Mutating a minibinder against a probable UDP-galactopyranose mutase

The binder covered the target's N-terminal strand, a neighboring strand and an adjacent, largely hydrophobic helical surface. The target was a probable UDP-galactopyranose mutase from Gammaproteobacteria, possibly a single domain of it. All structures and binding effects described here came from computation rather than experiment.

Target sequence: MKISLCNYSVEFAAENRDSYDHVFYSGPLDAFYSYQHGRLGYRTLDFERFTWQGDYQGCAVMNYCSVDVPYTRITEHKYFSPWESHEGSVCYKEYSRACGEDDIPYYPIRQMGEMALLDKYLSLAENEKNITFVGRLGTYRYLDMDVTIAEALKTADKYLSSLSNDEAMPVFVADVR

Starting binder, 63 residues: DEEVEVEFDLDDDDDDDEVLREWLEASIEENGGGIDDVIKKFLLAIMVYDFLKNYFILAIKIN

Backbone model:
Amino acid sequence: MKISLCNYSVEFAAENRDSYDHVFYSGPLDAFYSYQHGRLGYRTLDFERFTWQGDYQGCAVMNYCSVDVPYTRITEHKYFSPWESHEGSVCYKEYSRACGEDDIPYYPIRQMGEMALLDKYLSLAENEKNITFVGRLGTYRYLDMDVTIAEALKTADKYLSSLSNDEAMPVFVADVR
Amino acid sequence: DEEVEVEFDLDDDDDDDEVLREWLEASIEENGGGIDDVIKKFLLAIMVYDFLKNYFILAIKIN
């Protein structure tokens, strides 16, 4: 079994998906279809990197909702690799703003107009045979970490079951409507 | 008993991509289980990692 992991290529998925038995795509759903129905609305993030001697916050991700704090999230790198020991820590502060065309999309803006546009892309996706759209961008949803973990495991279990039973893998495992 | 071949197309100069690559490589090396554990770990990684980076594609070829 060959597994390929790529972090940026919609063109890779579109050009090479027939070379694979199945593809899991976590990128933006509208980008996958070259924005043919228009662009879905998103928030983007700006990142501020800093270092800390020792443990800064003691967890991988901490979210902030206070008006007194300009950032929305802090991540601490070493808590993504818990099997390693680190004396120092690398952290990122995340700042949210409206997403332009040259920005990386992070969080969906789920307004009524965006949901109508989403429905057009969901209709296109229903015709796919060898792809499953996953994650917040692939399904145009806001997901917390615990839901993300649960859906990843559910998607993996569904895929393994489909292989064992010789059944088709669905395009969406999550409820996207 | 199928051999698992893994291909990474990640930016080695990106700190977040390097963390993901190292995590996945360590998971593969520590994997005494079969293909099932590798698939679960990779799906978990790409869906959790999207909090640090834009997006990823996991492509599977069964021999």
């Amino acid at each position: 079994m060959k597994i390929s992991l790529c972090n940026y290529s919609v063109e890779f998925a579109a050009e090479n998906r027939d070379s694979y038995d199945h593809v899991f795509y976590s990128g933006p759903l509208d980008a996958f279809y070259s924005y043919q129905h228009g662009r879905l609305g998103y928030r983007t993030l700006d990142f501020e990197r800093f270092t800390w001697q020792g443990d800064y916050q003691g967890c991988a991700v901490m979210n902030y909702c206070s008006v007194d704090v300009p950032y929305t999230r802090i991540t601490e790198h070493k808590y993504f690799s818990p099997w390693e020991s680190h004396e120092g820590s690398v952290c990122y502060k995340e700042y949210s703003r409206a997403c332009g065309e040259d920005d990386i999309p992070y969080y969906p803006i789920r307004q009524m107009g965006e949901m109508a546009l989403l429905d057009k892309y969901l209709s296109l996706a229903e015709n796919e045979k060898n792809i499953t759209f996953v994650g917040r961008l692939g399904t145009y949803r806001y997901l917390d970490m615990d839901v993300t973990i649960a859906e990843a495991l559910k998607t993996a279990d569904k895929y393994l079951s489909s292989l064992s039973n010789d059944e088709a893998m669905p395009v969406f495992v999550a409820d996207v409507r | 008993d199928e051999e698992v071949e893994v291909e990474f197309d990640l930016d080695d100069d990106d700190d977040d991509d390097e963390v993901l690559r190292e995590w996945l490589e360590a998971s593969i090396e520590e994997n005494g289980g079969g293909i099932d554990d590798v698939i679960k770990k990779f799906l978990l990684a790409i869906m959790v990692y999207d909090f640090l980076k834009n997006y990823f594609i996991l492509a599977i070829k069964i021999n």

Two binder strands flanked the target's N-terminal strand, while the binder's second helix lay across the helical surface. Each mutant was made from, and compared with, the best design so far, called the template. All mutations were in the binder.

1. Asp9Pro was predicted to be neutral and was not kept. In the first strand, Asp9 had made backbone hydrogen bonds with target Leu5 and Asn7. Proline lacks an amide hydrogen, but the mutant could not be placed reliably, so its tolerance remained uncertain.

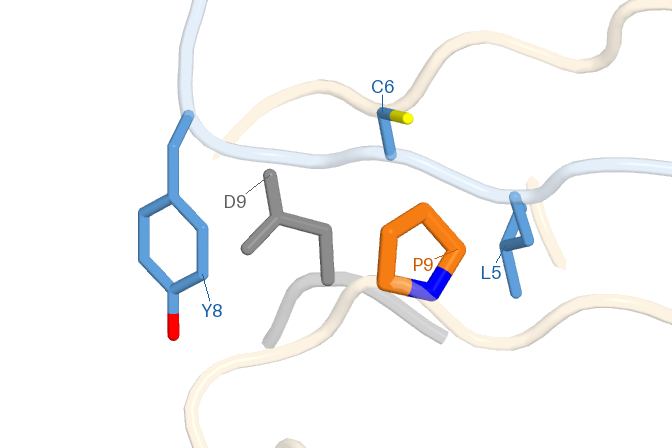
Asp9Pro beside target Leu5, Cys6 and Tyr8, with the old side chain gray, the new one orange and target residues blue. In every panel, a dashed line is a polar contact in that particular model; only those that persist from model to model count as bonds in the text.

2. Glu5Gln with Trp23Phe left predicted binding essentially unchanged. Gln5 preserved the backbone pairing with target Met1 and Ile3, while Phe23, in the first helix, gave up the tryptophan's contact with target Trp83. That contact seemed dispensable, and the template stayed.

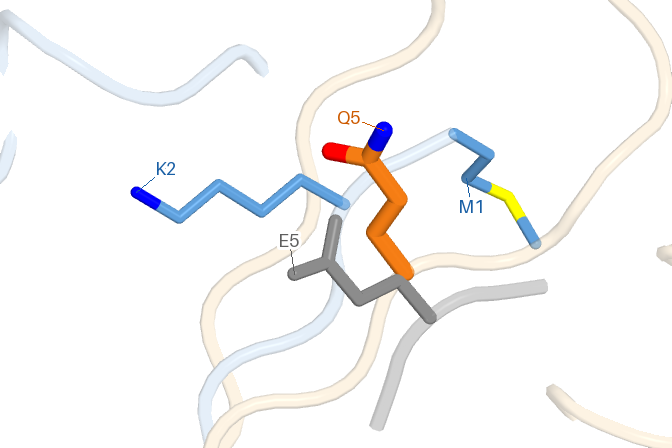
Glu5Gln with target Met1 and Lys2.

3. Glu7Tyr was predicted to improve binding and became the template. This first-strand residue lost a salt bridge to target Lys2 and a hydrogen bond to Ser4, but kept its backbone pairing with target Ile3 and Leu5. The tyrosine rested against Ser4 and may have suited the sheet better, as aromatic residues often do.

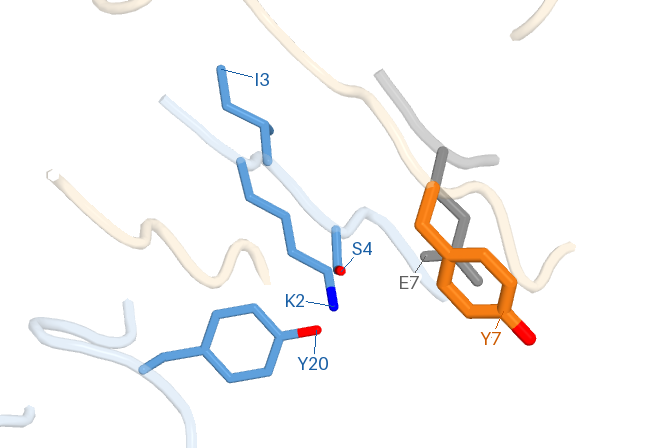
Glu7Tyr among target Lys2, Ile3, Ser4 and Tyr20.

4. Leu10Phe, Ile39Gly and Lys61Asn together gave a predicted loss, with no dependable model of the complex. Leu10 had touched target Leu5 and Cys6, Ile39 target Met1, Tyr159 and Leu160, and Lys61 target Lys2 and Tyr20. Glycine would strip a hydrophobic side chain from the second helix and could loosen it, though no mutation was isolated.

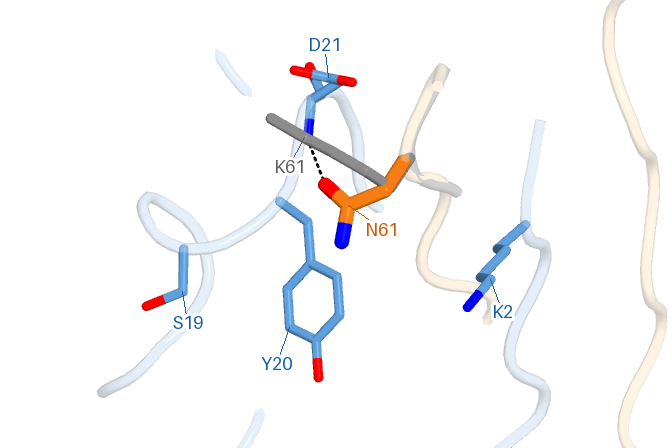
Lys61Asn near target Lys2, Ser19, Tyr20 and Asp21.

5. Tyr55Ser with Ile57Val was predicted to stabilize the complex, and both were carried forward. In the loop before the second strand, Ser55 traded the tyrosine's broad packing, including target Pro28 and Leu137, for hydrogen bonds to the backbone of target Tyr8 and Ser26. Val57 retained the isoleucine's contacts, among them target Phe12, Ala13 and Tyr25. The smaller pair may have let the backbone seat more closely.

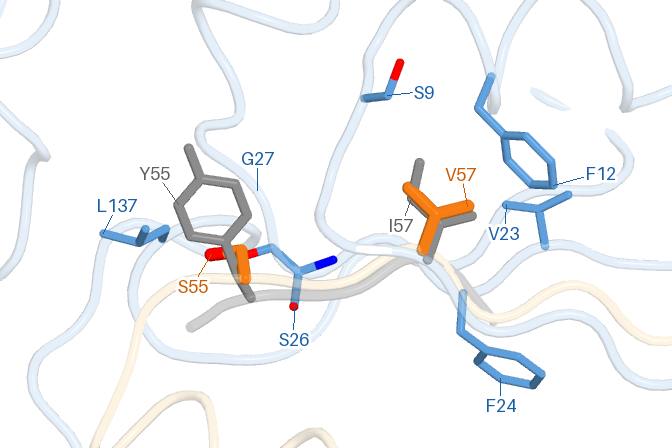
Ile57Val and Tyr55Ser with target Ser9, Phe12, Phe24, Ser26 and Leu137.

6. Glu5Lys, Phe8Leu and Leu10Lys were predicted to be strongly deleterious in combination. Lys5 kept its backbone pairing and Leu8 still met target Leu5, but Lys10 abandoned target Leu5 and Cys6. Binder residues 9, 11 and 17 also lost hydrogen bonds to target Asn7, suggesting that this end of the strand had frayed.

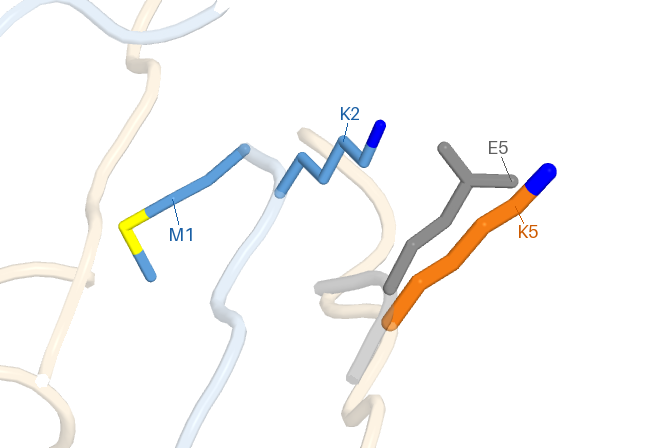
Glu5Lys beside target Met1 and Lys2.

7. Ala59Phe produced a large predicted loss. The second-strand alanine had sat against target Tyr20, whereas the ring also reached target Ser4, Cys6, Phe12, Ala13 and Val23. Meanwhile binder Val4, Val38 and Ile39 lost touch with target Met1. The extra bulk probably crowded the site and disturbed packing elsewhere.

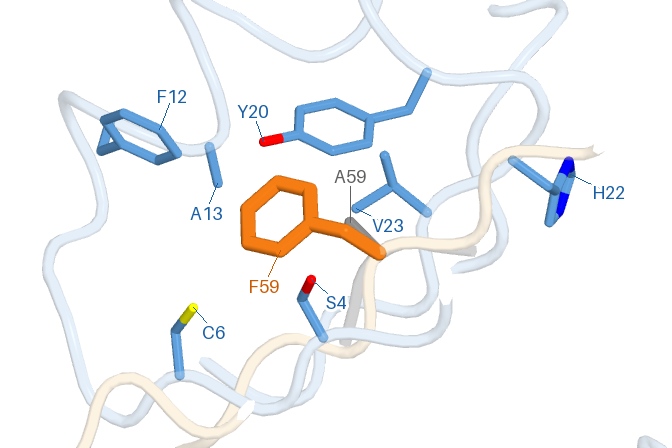
Ala59Phe surrounded by target Ser4, Cys6, Phe12, Ala13, Tyr20 and Val23.

8. The mutant carrying Leu43Ile and Leu58Ala was predicted to bind more weakly. Ile43 kept the second helix against target Phe24, Thr155 and Ala156. Ala58 maintained backbone pairing with target Phe24 but lost the leucine's side-chain contacts with it and with target Leu5. The resulting hydrophobic gap was the likelier cause.

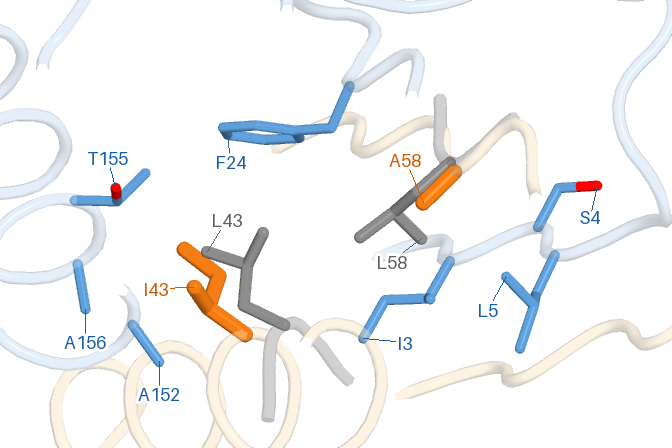
Leu43Ile and Leu58Ala with target Leu5, Phe24, Ala152, Thr155 and Ala156.

9. Glu5Arg with Asp50Met was predicted to destabilize the complex severely, and the binder's position became uncertain. Asp50, late in the second helix, had held target Arg136 through hydrogen bonds and a salt bridge, which methionine cannot form. Arginine near target Lys2 may also have contributed.

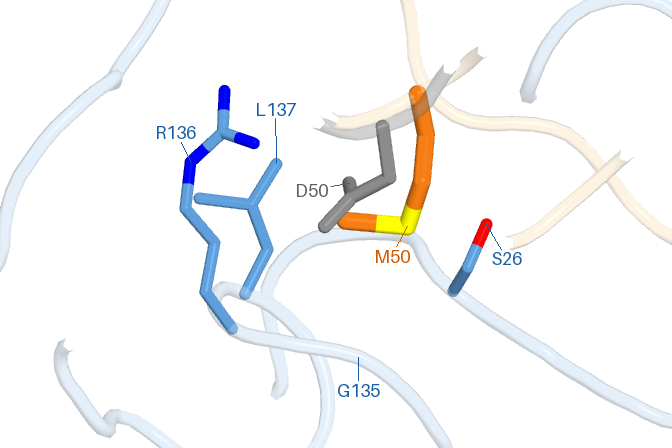
Asp50Met near target Ser26, Gly135, Arg136 and Leu137.

10. Glu5Asp was predicted to be neutral and was not adopted. Backbone bonds to target Met1 and Ile3 persisted, so side-chain length seemed unimportant here.

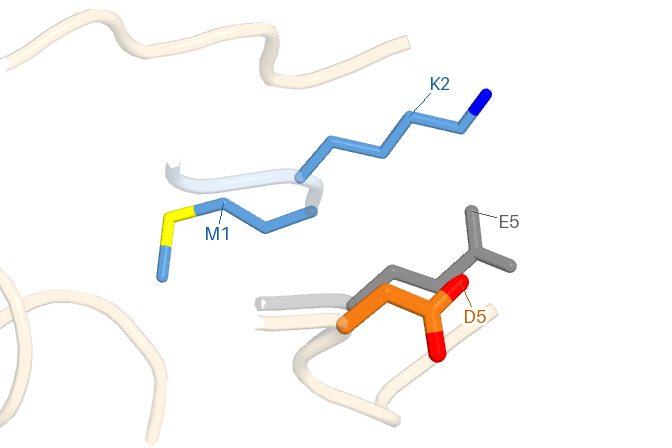
Glu5Asp alongside target Met1 and Lys2.

11. Leu52Lys was predicted to impair binding. At the end of the second helix, leucine had leaned on target Phe80, whereas lysine only grazed target Tyr106. A charged side chain was presumably a poor partner for that aromatic surface.

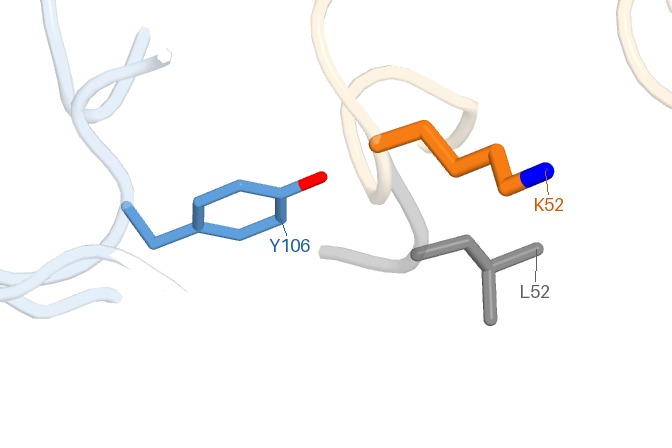
Leu52Lys near target Tyr106, with the old binder superposed on the new pose.

12. Leu10Pro with Val57Tyr gave a large predicted loss and no trustworthy binding geometry. Valine had fitted among target Cys6, Tyr8, Phe12, Ala13 and Tyr25, where tyrosine may be too large. Proline could equally have distorted the loop that touched target Leu5 and Cys6.

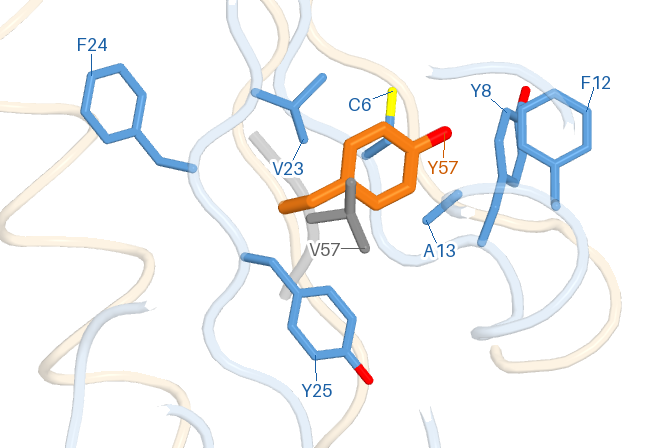
Val57Tyr amid target Cys6, Tyr8, Phe12, Ala13 and Tyr25.

13. Ile35Arg, Val48Leu and Phe51Leu were jointly predicted to be beneficial, and all entered the template. Along the second helix, Arg35 still touched target Met1, and residue 48 moved from target Met145 to Ile149. Leu51 kept target Phe80 and Met145, released Val61, Arg73 and Asp144, and gained Thr148. Binder Lys53 also acquired a salt bridge to target Glu94. The helix end may have fitted better, but no single mutation could be credited.

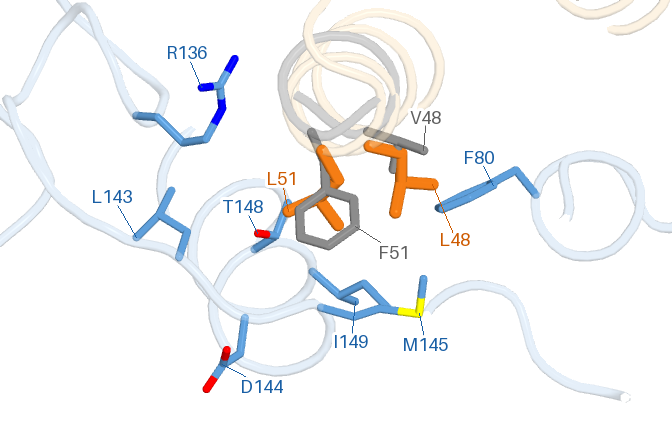
Phe51Leu and Val48Leu with target Phe80, Met145, Thr148 and Ile149.

14. Leu44Arg, Asp50His and Lys53Ile were predicted to impair binding markedly. Arg44 left target Ile149 and formed a salt bridge with target Asp157. His50 exchanged target Arg136 for Leu5, Phe24 and Ser26, while Ile53 lost the lysine's bonds to target Glu94 and Tyr107. One new ion pair apparently could not compensate for the two lost and the accompanying rearrangement.

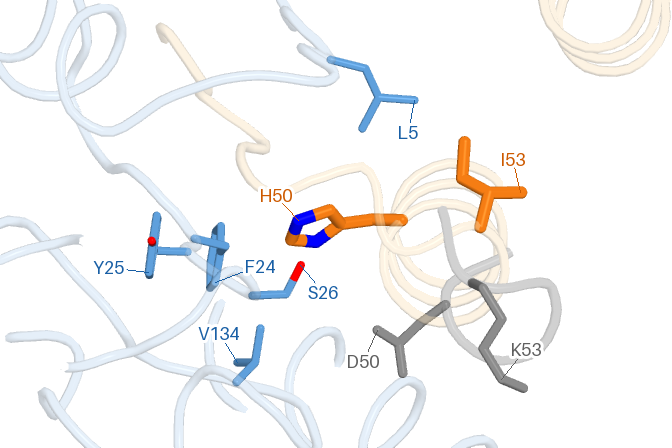
Lys53Ile and Asp50His near target Leu5, Phe24 and Ser26, with the old binder superposed on the new pose.

15. Glu3Asp, Asp9Asn and Asn63Asp made no appreciable predicted difference, and the template stood. Residues 3 and 63 still bonded to the backbone of target Met1, and residue 9 to that of target Leu5 and Asn7. Such conservative changes would be expected to spare these interactions.

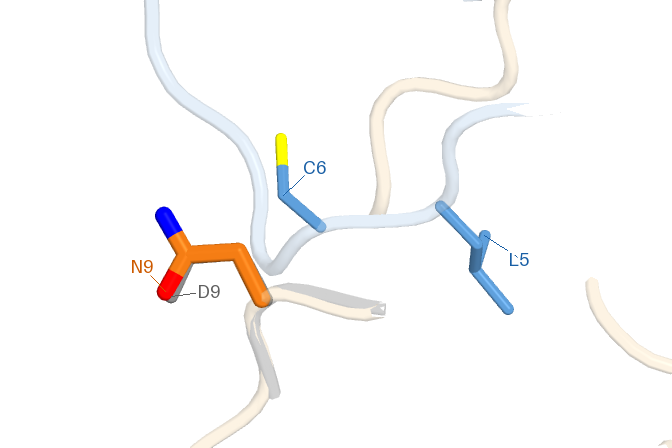
Asp9Asn next to target Leu5 and Cys6.

16. Leu58Asp was predicted to be highly deleterious. The binder shifted, and residue 58 lost both its packing against target Leu5 and Phe24 and its backbone pairing with Phe24. Burying a carboxylate there would be costly, and the alanine mutant likewise suggested a need for hydrophobic bulk.

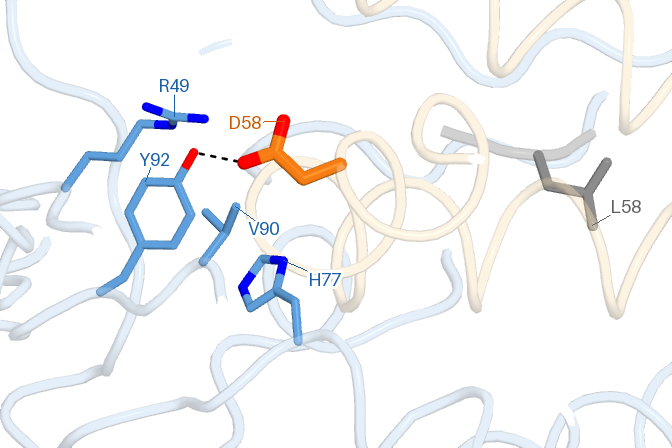
Leu58Asp with target Arg49, His77, Val90 and Tyr92, the old binder superposed on the new pose.

17. Asp17Leu gave a predicted gain and was retained. This first-helix residue lost its hydrogen bond to target Asn7 and now only brushed it, while binder Leu10 gained contact with Asn7. These small changes did not clearly explain the result, although removing a charge from a very acidic stretch may have helped.

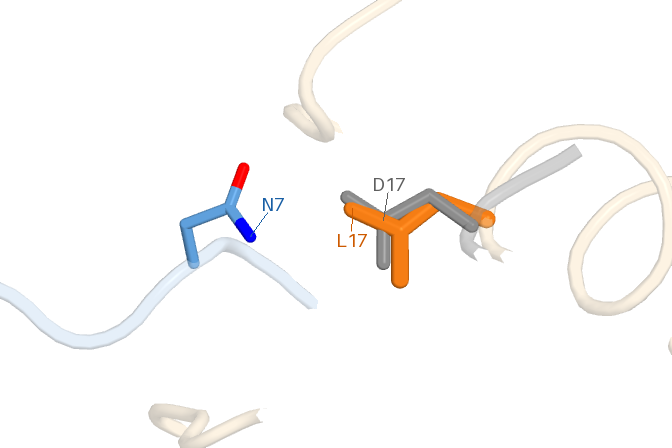
Asp17Leu beside target Asn7.

The best design combined Glu7Tyr, Asp17Leu, Ile35Arg, Val48Leu, Phe51Leu, Tyr55Ser and Ile57Val. It was predicted to be a large improvement on the start, with a confidently modelled interface.

Final binder: DEEVEVYFDLDDDDDDLEVLREWLEASIEENGGGRDDVIKKFLLAIMLYDLLKNSFVLAIKIN

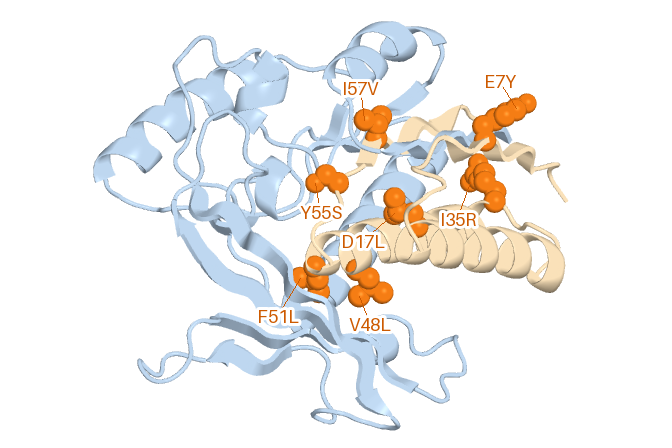
The final complex, with the target pale blue, the binder pale orange and side chains that differ from the start as orange spheres.

The predictions favored a binder that paired its backbone with the target's N-terminal strand from both sides, through binder residues 3–9 and 55–61. Within that framework they favored tyrosine at 7, alanine rather than a ring at 59, and leucine at 58 against target Leu5 and Phe24. Serine at 55 with valine at 57 also suited the site. Conservative changes at 3, 5, 9 and 63 mattered little.

The second helix supplied hydrophobic contacts through binder residues 39, 43, 44, 47, 48, 51 and 52, ending with leucines against target Ile149, Met145 and Phe80. Binder Asp50 and Lys53 complemented target Arg136 and Glu94, and leucine was preferred to aspartate at 17.

The clearest things to avoid, by prediction, were bulk at 59, an acid at 58 and lysine at 52. Replacing Leu10 or Asp50, or placing a basic residue at 5, also accompanied predicted losses, though only in combination with other mutations.